# Shaping a minibinder against a PPC domain protein

The target is a PPC domain-containing protein from Bacillota.

Target sequence: MKETRVQYATGEIGKTVAGRLLPGTDLITGIEEICKANDITYASIANCFGSFQEAAYMYLVPQEESVVGAGYGELFVADGPVEFLNGTGVVCQRDGDYDTHFHATMCDKEGKVFGGHMVKDKTPVLTTVDLVINEVKHVHMYRDYDKETELIQFNPKAKA

Starting binder, 91 residues: LSPEEQKQITQILKRLRKLLARVEKKIAKLKAKGDPADDSVIVQLEFLEDALNAFIKDLERKQAENEPIDFAEYRDRLKRAGKRFKRILAQ

The binder's second and third helices lie across a site of strands and loops. Here the target offers a hydrophobic patch around Met58, Tyr72 and Val119, an aromatic ring at Tyr145, and charged residues including Glu65, Arg94, Asp95, Lys147 and Glu150.

All structures and changes in binding described here are computed, not measured. Each variant makes one or two swaps in the best design so far and is compared with it.

## 1. What do K57S and D58N do?

Together they are predicted to impair binding. The binder's Lys57 forms a salt bridge with the target's Asp95, while its Asp58 has no lasting contact. Losing that bridge may matter, but the variant cannot be placed reliably on the target.

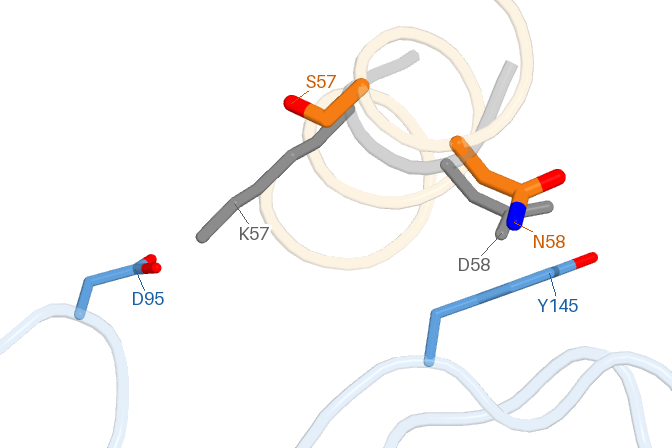
K57S and D58N near the target's Asp95 and Tyr145, with old side chains gray, new ones orange and target residues blue. Here and below, any dashes link polar atoms that lie close in one sampled model; the text follows the consensus of the predictions, so the two can differ.

## 2. How do A54I and R80N fare?

This variant is expected to be a weaker binder. Branched isoleucine may crowd the target's Tyr145, where alanine sat, and neutral asparagine cannot reproduce arginine's salt bridge to the target's Glu150. With the pose uncertain, both remain guesses.

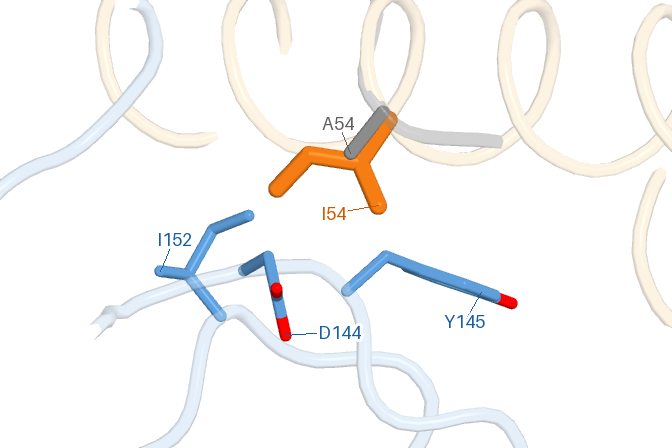
A54I near the target's Asp144, Tyr145 and Ile152, with the variant overlaid on the earlier design's pose.

## 3. What happens with R80K and R87K?

The pair is expected to reduce affinity. The binder's Arg80 and Arg87 pair with the target's Glu150 and Glu65, respectively. Lysine keeps the charge but lacks arginine's broad hydrogen-bonding tip, which may matter, although no dependable pose emerges.

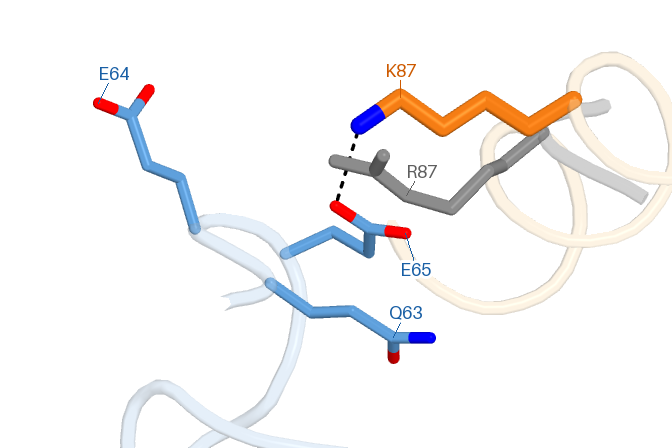
R87K near the target's Gln63, Glu64 and Glu65.

## 4. What about S40N and K57N?

These swaps are predicted to be damaging together. The binder's Ser40 hydrogen-bonds to the backbone of the target's Leu75, where larger asparagine may fit poorly, and position 57 loses the charge that pairs with Asp95. The placement is too uncertain to separate these effects.

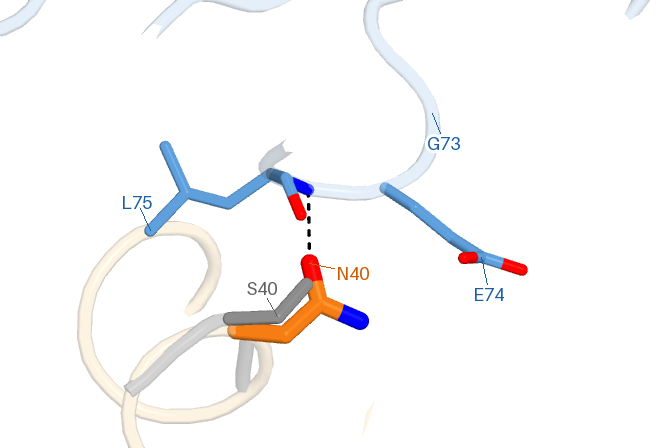
S40N near the target's Gly73, Glu74 and Leu75.

## 5. Where do D50Q and A54K lead?

They lead to a variant expected to bind more weakly. Glutamine removes the charge that pairs the binder's Asp50 with the target's Arg94, and lysine adds bulk beside Tyr145. Either could contribute, but the modelled arrangement is again unreliable.

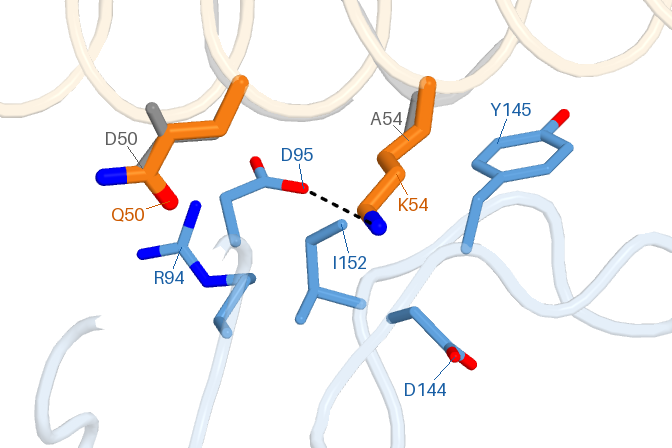
D50Q and A54K near the target's Arg94, Asp95, Asp144, Tyr145 and Ile152.

## 6. What does D38N change?

The swap is predicted to be tolerated, with no real gain. Neither side chain at this second-helix position consistently touches the target. The starting design remains the best so far.

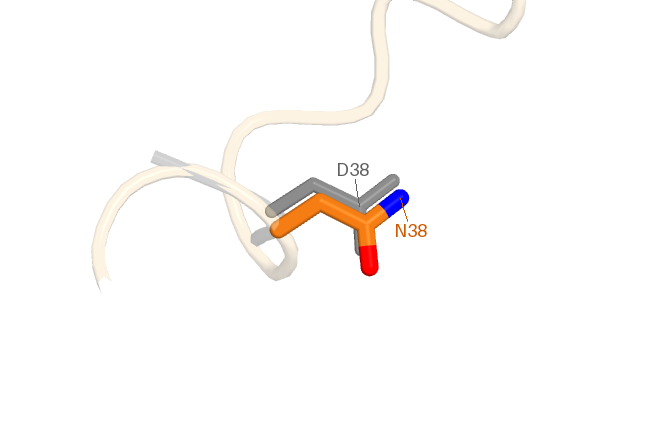
D38N, with no target residue near enough to show.

## 7. How do F47M and R77Q play out?

The combination is expected to enhance affinity, and both swaps carry forward. Methionine rests on the target's Met58 and Tyr72, as phenylalanine did. The binder's Gln77 keeps the hydrogen bond to Tyr145 and gives up a salt bridge with Glu150, but no longer holds a positive charge beside the target's Lys147. Relieving that repulsion may help, though either swap could be responsible.

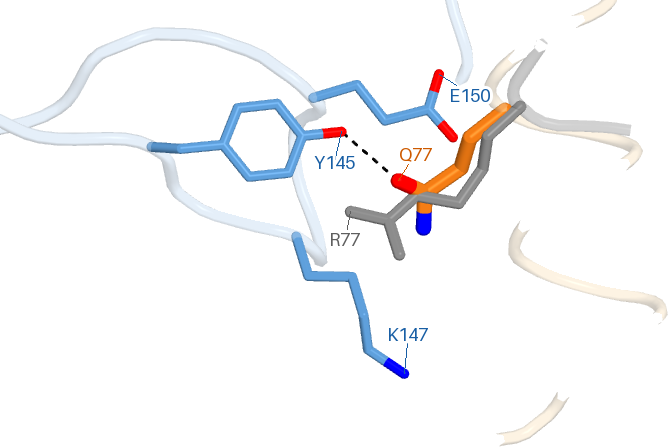
R77Q near the target's Tyr145, Lys147 and Glu150.

## 8. What follows from V43L and Q77N?

This variant is predicted to impair binding. Leucine keeps valine's contacts with the target's Met58 and Val119 and also reaches Leu75. Asparagine, one carbon shorter than glutamine, loses the hydrogen bond to the target's Tyr145. That loss is a plausible cause, but leucine's bulk could also contribute.

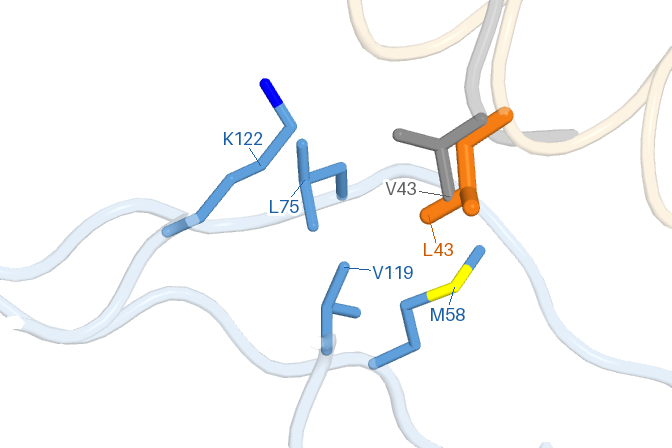
V43L near the target's Met58, Leu75, Val119 and Lys122.

## 9. What is the effect of A54S and Q77T?

Predicted affinity is essentially unchanged, so neither swap is kept. Serine still touches the target's Tyr145 but leaves Ile152. Threonine hydrogen-bonds to the target's Glu150 instead of Tyr145, so one polar contact may substitute for another.

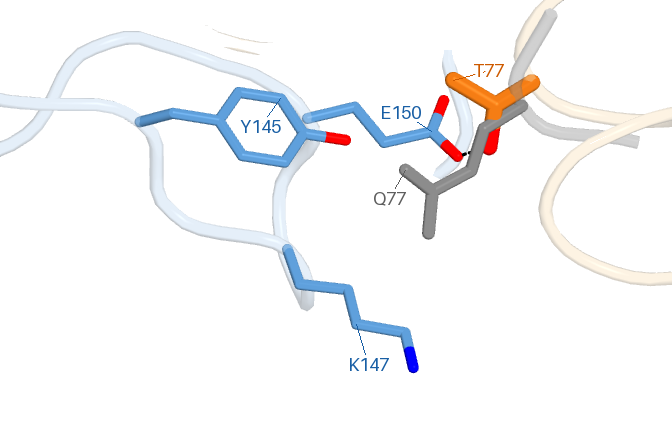
Q77T near the target's Tyr145, Lys147 and Glu150.

## 10. How does Q44V fare?

It is expected to reduce affinity. Glutamine and valine both only graze the target around Met58 and Gly73. Elsewhere, the binder's Ser40 stops packing against Leu75, while its Gln91 gains a hydrogen bond to the Gly73 backbone. These shifts offer no clear explanation.

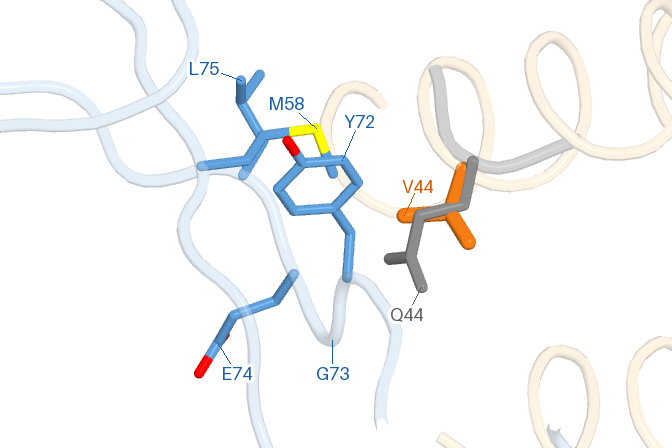
Q44V near the target's Met58, Tyr72, Gly73, Glu74 and Leu75.

## 11. What does A54G do?

This swap is predicted to improve binding and joins the best design so far. Alanine packs against the target's Tyr145 and Ile152, whereas glycine just brushes Tyr145. Glycine usually destabilizes a helix, but the freed space may let this one settle better. The binder's Arg80 gains contact with Glu65 as Arg87 loses its packing there, and its Lys62 no longer sits near the target's Lys147.

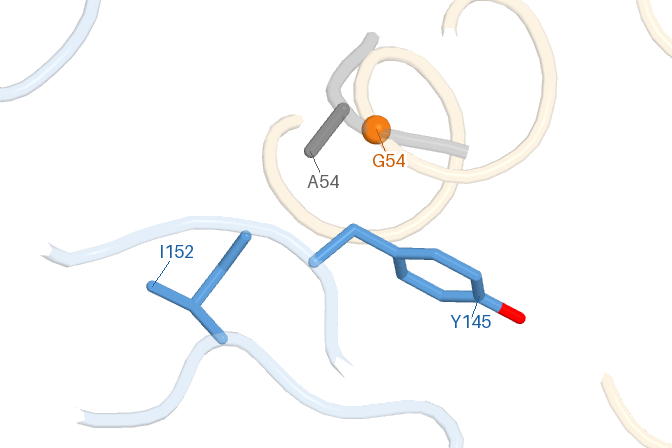
A54G near the target's Tyr145 and Ile152.

## 12. What comes of F55M and R80Y?

The result is expected to be a much weaker binder. Methionine retains phenylalanine's contact with the target's Tyr145. Tyrosine still touches Glu65, but loses arginine's Val67 contact and salt bridge to Glu150. The missing charge is a likely factor, although the binder's Asp58 and Tyr74 also lose packing and neither swap is tested alone.

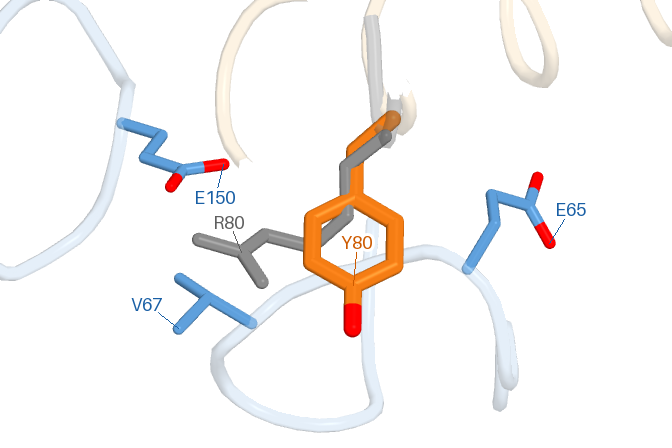
R80Y near the target's Glu65, Val67 and Glu150.

## 13. What about A51N and F55A?

Together they are expected to enhance affinity, and both are kept. Where the binder's Ala51 hardly reached the target, asparagine packs against Leu151 and hydrogen-bonds to the Ile152 backbone. Alanine at 55 still touches Tyr145, and the binder's Arg84 now meets Gln63 and Glu65. Removing the phenyl ring may let asparagine approach its partner, so the credit belongs to the pair.

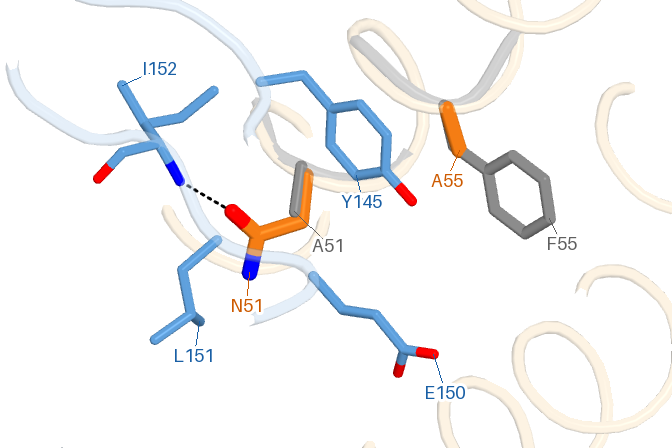
A51N and F55A near the target's Tyr145, Glu150, Leu151 and Ile152.

## 14. What happens with G54K?

It is predicted to be severely damaging. Lysine packs against the target's Tyr145 and Ile152 and forms a salt bridge with Asp95, but brings positive charge close to Arg94. Meanwhile, the binder's Asn51 loses its hold on Leu151 and Ile152, and its Val43 leaves Val119. The long side chain probably wedges the helix away.

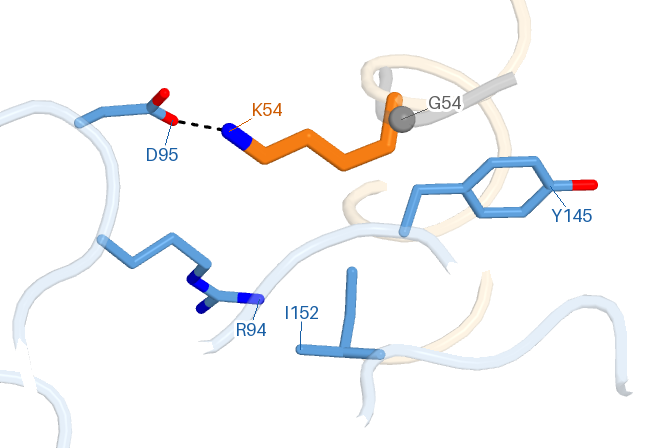
G54K near the target's Arg94, Asp95, Tyr145 and Ile152.

## 15. What do P3G and N66D change?

They are predicted to be neutral and are not kept. Position 3, in the binder's first helix, and position 66, in a loop, make no persistent target contact before or after.

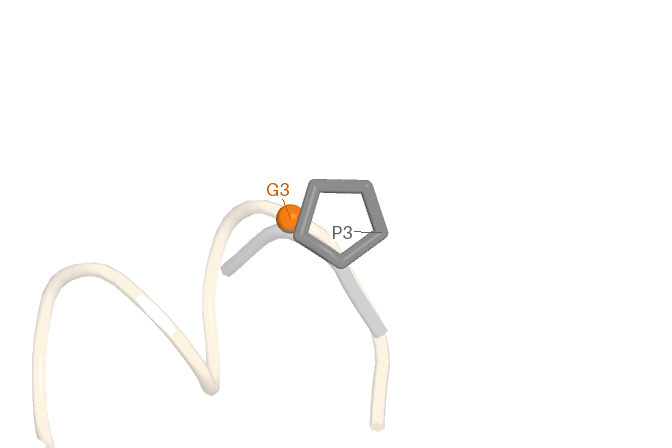
P3G, with no target residue within drawing range.

## 16. How do Q77R and R87E turn out?

The pair is predicted to impair binding. Arginine at 77 regains the salt bridge to the target's Glu150 and bonds to the Lys147 backbone, but loses Tyr145. The binder's Glu73 also loses its bridge to Lys147. At 87, glutamate replaces a salt bridge with a like charge beside the target's Glu65. Either swap could explain the decline.

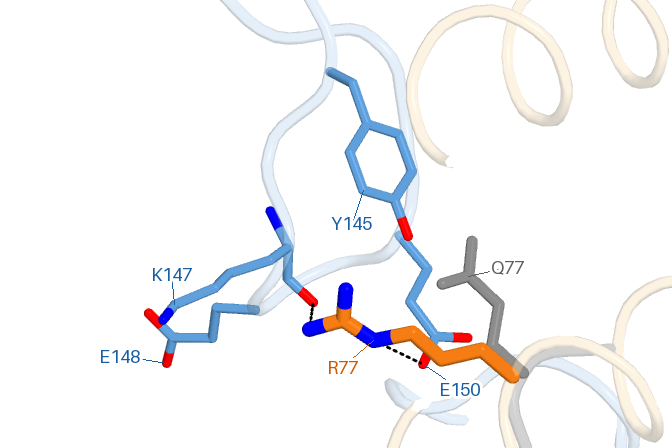
Q77R near the target's Tyr145, Lys147, Glu148 and Glu150.

## What does this target want from a binder?

The best design overall is variant 13, carrying F47M, A51N, A54G, F55A and R77Q. It is expected to be a far stronger binder than the start, and its interface is modelled with confidence.

Final sequence: LSPEEQKQITQILKRLRKLLARVEKKIAKLKAKGDPADDSVIVQLEMLEDNLNGAIKDLERKQAENEPIDFAEYRDQLKRAGKRFKRILAQ

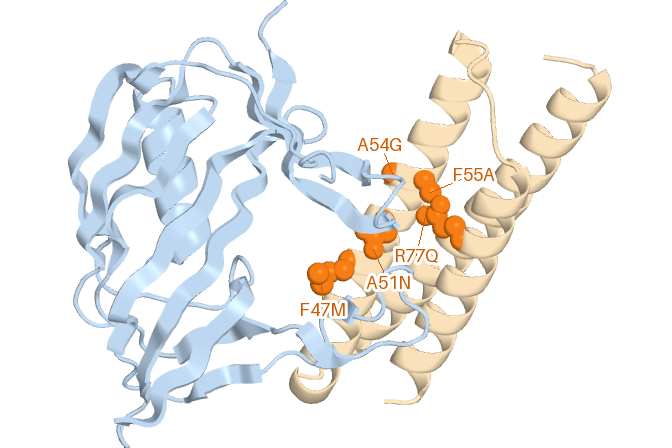
The final complex, with the target pale blue, the binder pale orange and side chains that differ from the start as orange spheres.

On the binder's second helix, the predictions favor hydrophobic Val43 and Met47 against the target's Met58 patch, with Ser40 and Asn51 hydrogen-bonding to the backbones of the target's Leu75 and Ile152. Near the target's Tyr145, they favor small side chains: glycine at 54 and, alongside Asn51, alanine at 55. The binder's Asp39, Asp50 and Lys57 complement the target's Lys122, Arg94 and Asp95.

On the third helix, they favor a neutral hydrogen-bonding residue at 77, such as glutamine reaching Tyr145. The binder's Glu73 pairs with Lys147, while its arginines at 80, 84 and 87 face the target's acidic Glu150 and Glu65.

The clearest thing to avoid is a long, positive side chain at 54, and valine at 44 is also disfavored. Replacing Lys57, Arg80 or Arg87 looks risky, though that evidence comes only from paired swaps.